Target, protease synthase and sporulation protein PAI 2 from Rhodobacterales (possibly a single domain): MHPNPAFRQADTARNIAFARAQGFGLLAVATGGAPLISHIPFLLSEDGTRAEFHLVRSNPIARLMSDPLPARLAVQGPHSYVSPDWYGVEDQVPTWNYVAVHLVGQVRLQPQERMRDLLDRQSAEFEARLAPKPEWRAEKMTPDVLERMMRQIVPCEMQVDEIAGTWKLGQNKPEDVRLRAADPLAAAGQGQEVEVLAGLMREPPA

Starting nanobody: QVQLQESGGGLVQPGGSLRLSCAASGTTSRLYVAGWYRQAPGKERELVASIIFGAIKDYAESVEGRFTISRDNVKNTLYLQMNSLKPEDTAMYYCRDAARNSWGQGTQVTVSS

Folding the sequences together gives this model.
Amino acid sequence: MHPNPAFRQADTARNIAFARAQGFGLLAVATGGAPLISHIPFLLSEDGTRAEFHLVRSNPIARLMSDPLPARLAVQGPHSYVSPDWYGVEDQVPTWNYVAVHLVGQVRLQPQERMRDLLDRQSAEFEARLAPKPEWRAEKMTPDVLERMMRQIVPCEMQVDEIAGTWKLGQNKPEDVRLRAADPLAAAGQGQEVEVLAGLMREPPA
Amino acid sequence: QVQLQESGGGLVQPGGSLRLSCAASGTTSRLYVAGWYRQAPGKERELVASIIFGAIKDYAESVEGRFTISRDNVKNTLYLQMNSLKPEDTAMYYCRDAARNSWGQGTQVTVSS
């Protein structure tokens, strides 16, 4: 996480709400060499202590999970380059503003019998975000096809021991300087979800 | 461009309640960074309550404990539940989508006996 305390003042509830709203992240595990990484959708409990996801059975991370395995789930949010020219004051440097949350803990396999319930809950969560579209449900699939597909994946759980967040939004700068940069960032930013990032620069969390 | 429409304002006696609504149209994106502001005659517009990612809520000291902000993710609608209303809550109330820097036209709340 970013070392500057001004960007790490968001409380745990804020970081949980962000991670739940995203529902997609980068799962990383250490090895003797380069870390293993998988990009995964996930569900996070309201209290932030449990994350649930699935992996394809052949995934190298899944093969390591015969015992609980230390892992980090990095949840990336809005981000953009910020030109120092957008501040309207001298002696500013280029940077990137961003939001990111890390869930840190241990991952383990769950009994295969839980796979259907996890699929139903994951699809319900993401389908609800598409309202008013009628929700897709697994009952639409041919049962044998669904069963064969479910045998290819394994249900997983992370016990979350730590939640750390970075909310780098220019809050170390005077308010007028930060606000002056928000409009050009929204219009010409070089990143993802730049409008949301501009909104956070306009109304940073307390 | 998002369009914001407030409703639910009106005349109410001290101690009464109102619920303001802000419907967002012209986008399928959720109101991730949003809030309610108010402006009394002769005063500057002030933040009343904000909600970020549907759960991170902040309130002005003058309304904390009496007002509750919420968001309906399905309807893409922002709410402000106002309880224990006081004459000093009289103002034009505006919703804002801070991500798009968009404002509604406002809804009047008048608290008077």

The site includes helical target residues R14, A17, F18, A21 and E195 to R202, strand residue W167, and loop residues E193 and E203. Names like these mean target residues unless marked as the binder's, and numbering runs sequentially along each chain, without an antibody scheme. Every structure and effect here comes from a computer model's assessment of the interface, not from measurement. Each round mutates the incumbent, the best design so far.

What happens with R to K at position 30, F to I at 53, I to P at 56 and R to Y at 96? The original residues respectively touch R129, fill a hydrophobic patch around F18 and W167, lie against R14, A17 and W167, and form a salt bridge with E203.

Result: The set is predicted to impair binding, and no reliable pose emerges. Several contacts are disturbed at once, so no single mutation can be blamed.

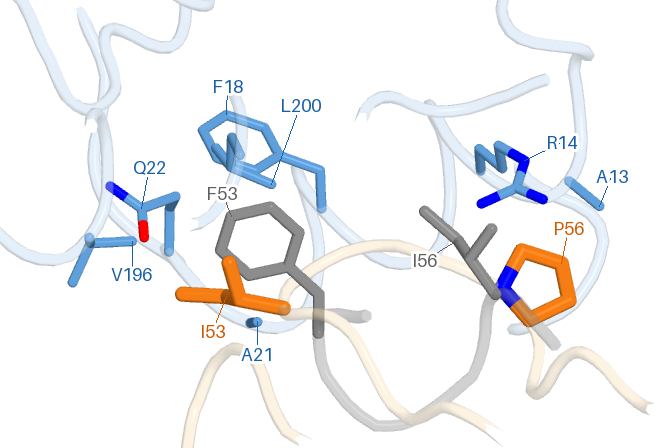
F to I at 53 and I to P at 56 near R14, F18 and L200, with old side chains gray, new ones orange and target residues blue. Throughout, dashed lines are the polar contacts of just the one model drawn; the text goes by what most predictions agree on, which may be fewer bonds.

How about R to I at position 30, V to L at 33, S to V at 50 and N to Y at 101? Position 30 meets R129, 33 rests on G199 and L200, 50 grazes E203, and 101 lies against R202.

Result: Predicted affinity is much lower. The model cannot place the binder with confidence, leaving the cause open.

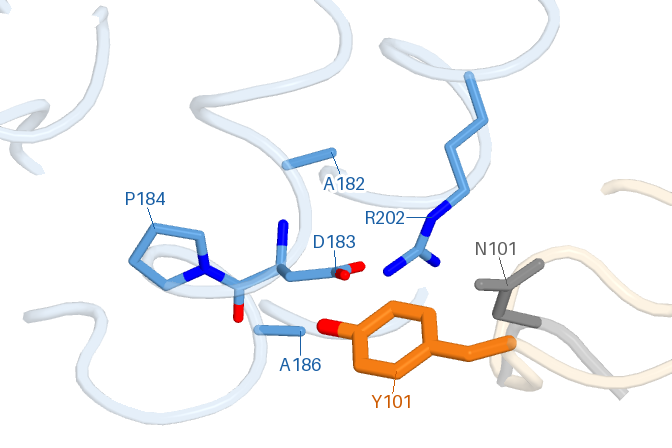
N to Y at 101, overlaid on the earlier pose, near D183 and R202.

What of A to L at position 99 and R to K at 100, both in CDR3? The alanine touches E195 and makes a backbone hydrogen bond to R202, while the arginine only brushes them.

Result: This pair is predicted to diminish binding sharply, with no dependable pose. Leucine may be too bulky beside the helix.

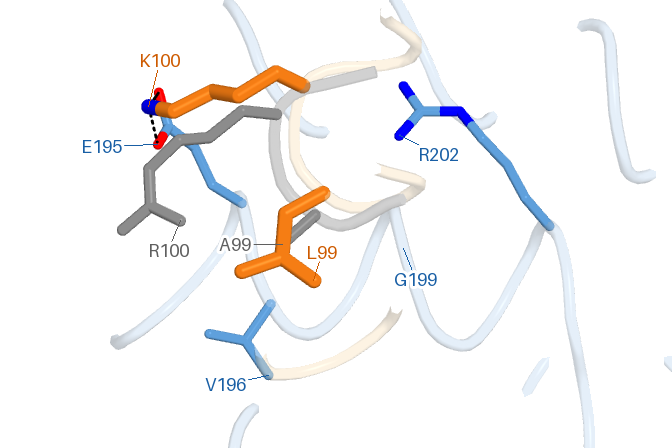
A to L at 99 and R to K at 100 near E195 and R202.

Suppose we try F to L at position 53 and D to E at 58, in CDR2? The ring contacts F18, A21, W167, V196 and L200, and the aspartate skims P205 and A206.

Result: Predicted affinity is lower and the placement uncertain. The patch may prefer an aromatic ring, though that mutation is not tested alone.

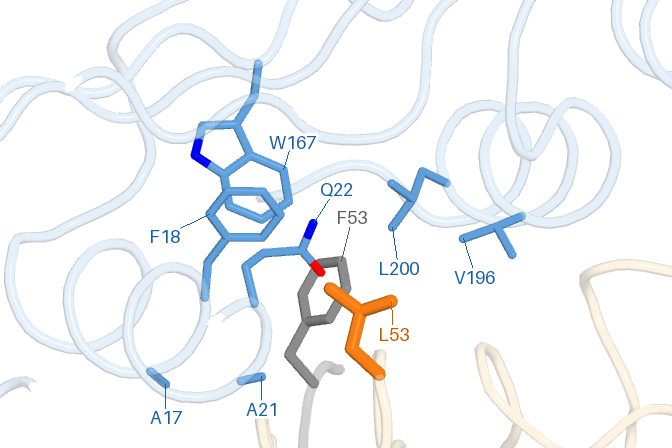
F to L at 53 among F18, W167 and L200.

What follows from Y to W at position 32 with A to L at 99? The tyrosine hardly reaches V196, and the alanine sits against E195 and R202.

Result: The combination is predicted to impair binding severely, without a convincing pose. Leucine at 99 now features in two large setbacks, which suggests crowding.

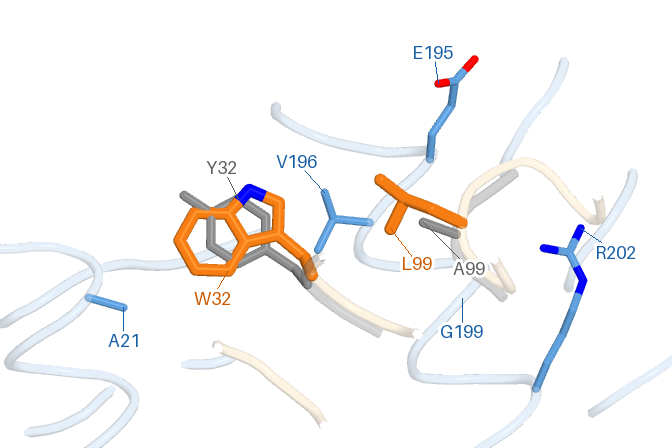
A to L at 99 and Y to W at 32 near E195 and V196.

And Y to P at position 32 with F to Y at 53? The first has little contact with V196, while the second occupies the hydrophobic patch.

Result: These mutations are predicted to improve binding, and both enter the incumbent. Proline settles against V196 and may stiffen CDR1. Tyrosine keeps F18 and A21 but loses the other three contacts, so its contribution is unclear.

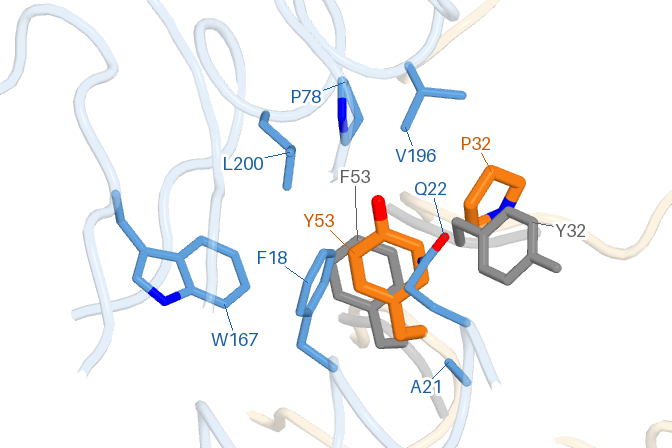
F to Y at 53 and Y to P at 32 near F18, A21 and V196.

What do V to A at position 33, G to Y at 35, S to A at 50 and R to K at 96 do? The valine covers G199 and L200, positions 35 and 50 graze E203, and the arginine pairs with E203 beside R202.

Result: Predicted affinity falls steeply, and no pose is trustworthy. Lost packing at 33 or crowding at 35 could be responsible.

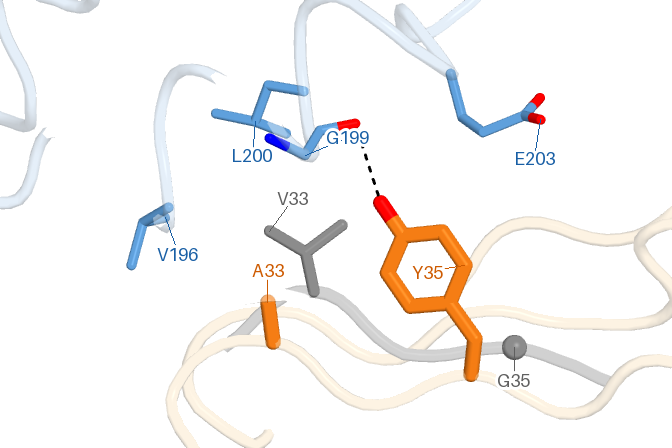
V to A at 33 and G to Y at 35 near L200 and E203.

What about A to L at position 98 alone? This CDR3 alanine touches G199 and E203, and its backbone hydrogen-bonds to R202.

Result: Leucine is predicted to boost binding and is carried forward. It keeps those contacts, while binder V33 gains V196, binder L47 replaces binder Y37 in packing against E203, and binder Y53 hydrogen-bonds to E193. The larger side chain probably seats the interface more snugly.

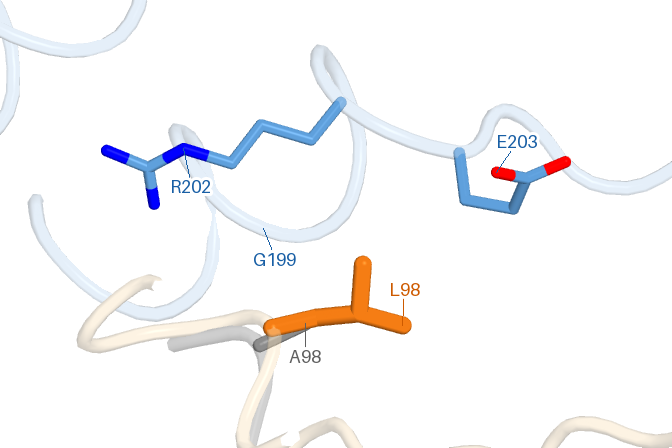
A to L at 98 beside G199, R202 and E203.

How do I to W at position 52 and I to V at 56 fare? The first isoleucine rests on L200, the second on R14, A17 and F18.

Result: Predicted affinity is far lower. Tryptophan leaves L200 for R14, P204 and P205, and valine loses F18. Hydrophobic packing seems to suffer on both sides.

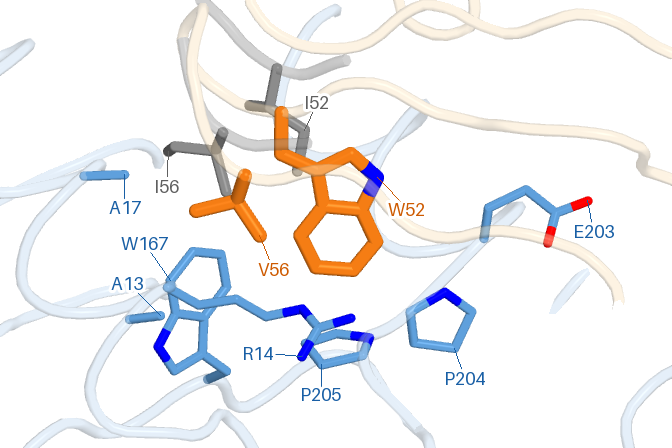
I to W at 52 and I to V at 56 near R14, A17 and P205.

What if we make Y to F at position 53 and N to K at 101? The tyrosine touches F18, A21 and V196 and hydrogen-bonds to E193, while the asparagine lies against R202.

Result: Together they are predicted to diminish binding greatly. Phenylalanine regains W167 and L200 but lacks the hydroxyl for E193. Lysine forms a salt bridge with D183 yet brings positive charge close to R202. Either cost could outweigh the gains.

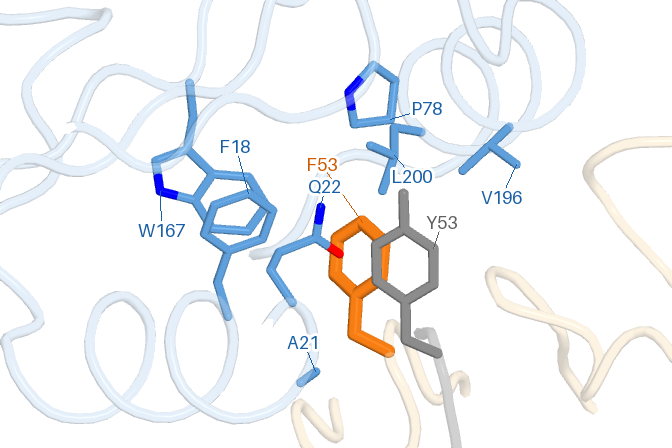
Y to F at 53 near F18, W167 and L200.

Where do V to I at position 33, I to L at 52, D to E at 58 and R to H at 100 lead? Currently 33 touches V196 and L200, 52 touches L200, 58 forms a salt bridge with R14, and 100 scarcely reaches E195 and R202.

Result: Predicted affinity is higher, and all four join the incumbent. Isoleucine adds G199, leucine adds W167, glutamate keeps the salt bridge, and histidine hydrogen-bonds to E195. Binder R96 also pairs with E203 again. These modest refinements may add up, but none can take sole credit.

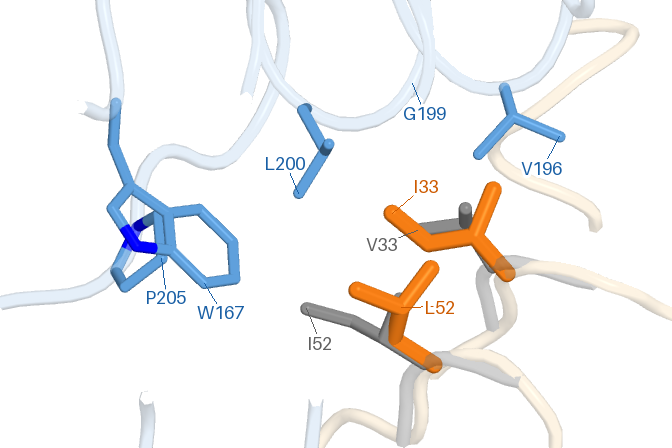
V to I at 33 and I to L at 52 near W167, G199 and L200.

What does L to A at position 98 do in this setting? The leucine presses on E203, with its backbone bonded to R202.

Result: The reversal is predicted to impair binding heavily. The backbone bond survives but the E203 contact goes, suggesting that the side chain itself matters.

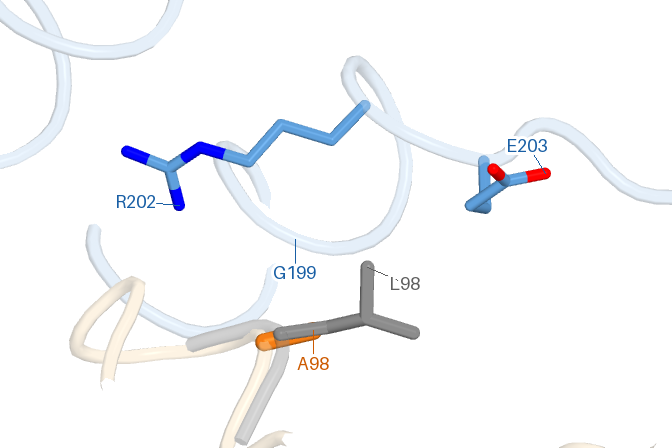
L to A at 98 beside R202 and E203.

And L to W at position 98, replacing that same leucine against E203 and R202?

Result: Predicted affinity drops a long way. Tryptophan keeps both contacts and adds G199, but binder L47, L52 and Y53 lose E203, L200 and V196 respectively. Its bulk may lever the rest of the interface away.

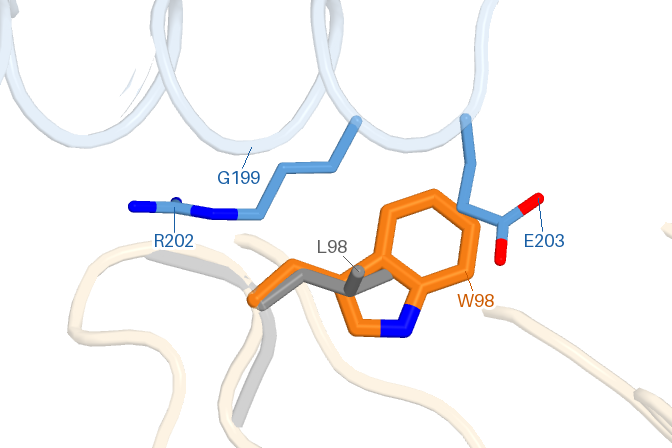
L to W at 98 beside G199, R202 and E203.

What comes of Y to R at position 53 with N to F at 101? The tyrosine spans F18, A21, V196 and E193, and the asparagine contacts R202.

Result: The pair is predicted to diminish binding drastically, with no credible pose. A flexible, charged side chain plausibly suits the largely hydrophobic patch poorly.

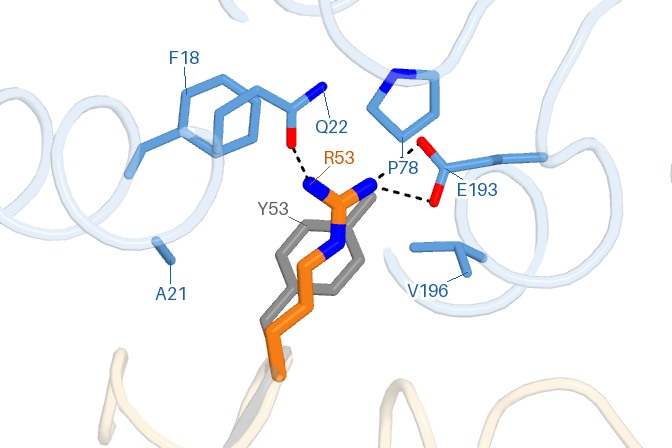
Y to R at 53 near F18, E193 and V196.

How about R to D at position 30, L to F at 52, A to G at 99 and N to S at 101? The arginine grazes A131, the leucine covers W167 and L200, the alanine meets E195 and R202, and the asparagine touches R202.

Result: Predicted affinity is much lower. Aspartate finds no stable partner, phenylalanine and serine keep their predecessors' contacts, and glycine loses E195. Binder R96 and L98 both lose E203, perhaps because glycine loosens CDR3.

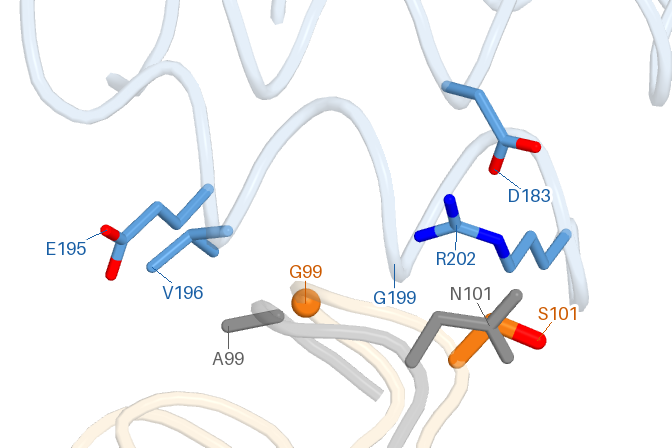
A to G at 99 and N to S at 101 near E195 and R202.

What happens with only A to N at position 99, where alanine touches E195 and bonds through its backbone to R202?

Result: This mutation is predicted to impair binding strongly. Asparagine hydrogen-bonds to E195 and the V196 backbone, but the R202 bond disappears, as does the bond from binder H100 to E195. The new bonds apparently displace more useful ones.

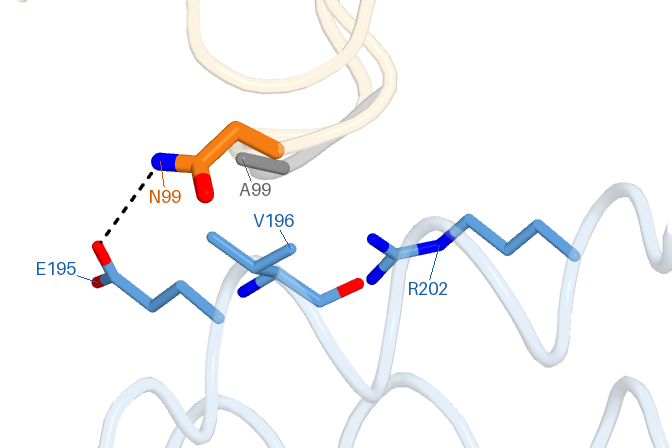
A to N at 99 near E195, V196 and R202.

The best design overall carries binder P32, I33, L52, Y53, E58, L98 and H100, with a confidently modelled interface and much higher predicted affinity than the start: QVQLQESGGGLVQPGGSLRLSCAASGTTSRLPIAGWYRQAPGKERELVASILYGAIKEYAESVEGRFTISRDNVKNTLYLQMNSLKPEDTAMYYCRDLAHNSWGQGTQVTVSS

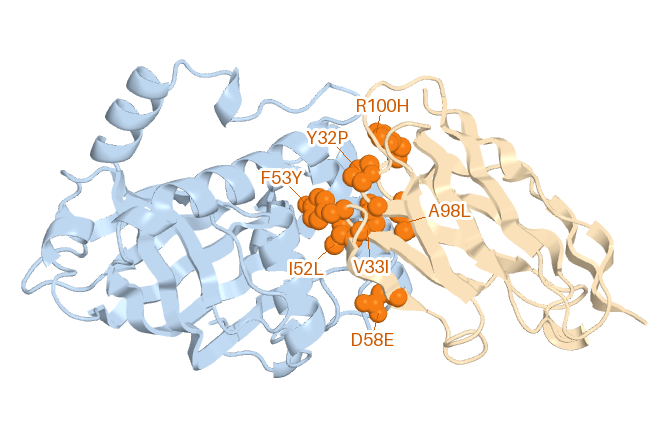
The whole final complex, with the target pale blue, the binder pale orange and side chains that differ from the start as orange spheres.

What, then, does this target want? The predictions favor compact hydrophobic side chains at binder positions 32, 33, 52 and 56, covering V196, G199, L200, W167, A17 and F18. Tyrosine at 53 suits the patch while reaching E193. Around this core, they favor an acid at 58 for R14, arginine at 96 for E203, histidine at 100 for E195 and asparagine at 101 against R202, though none of these is tested alone.

The clearest preferences lie in CDR3: leucine at 98 and alanine at 99, both with backbone hydrogen bonds to R202. The predictions argue against alanine or tryptophan at 98 and asparagine at 99. More tentatively, avoid leucine or glycine at 99, large rings at 52, non-aromatic residues at 53, and any new contact that costs an existing one at the core.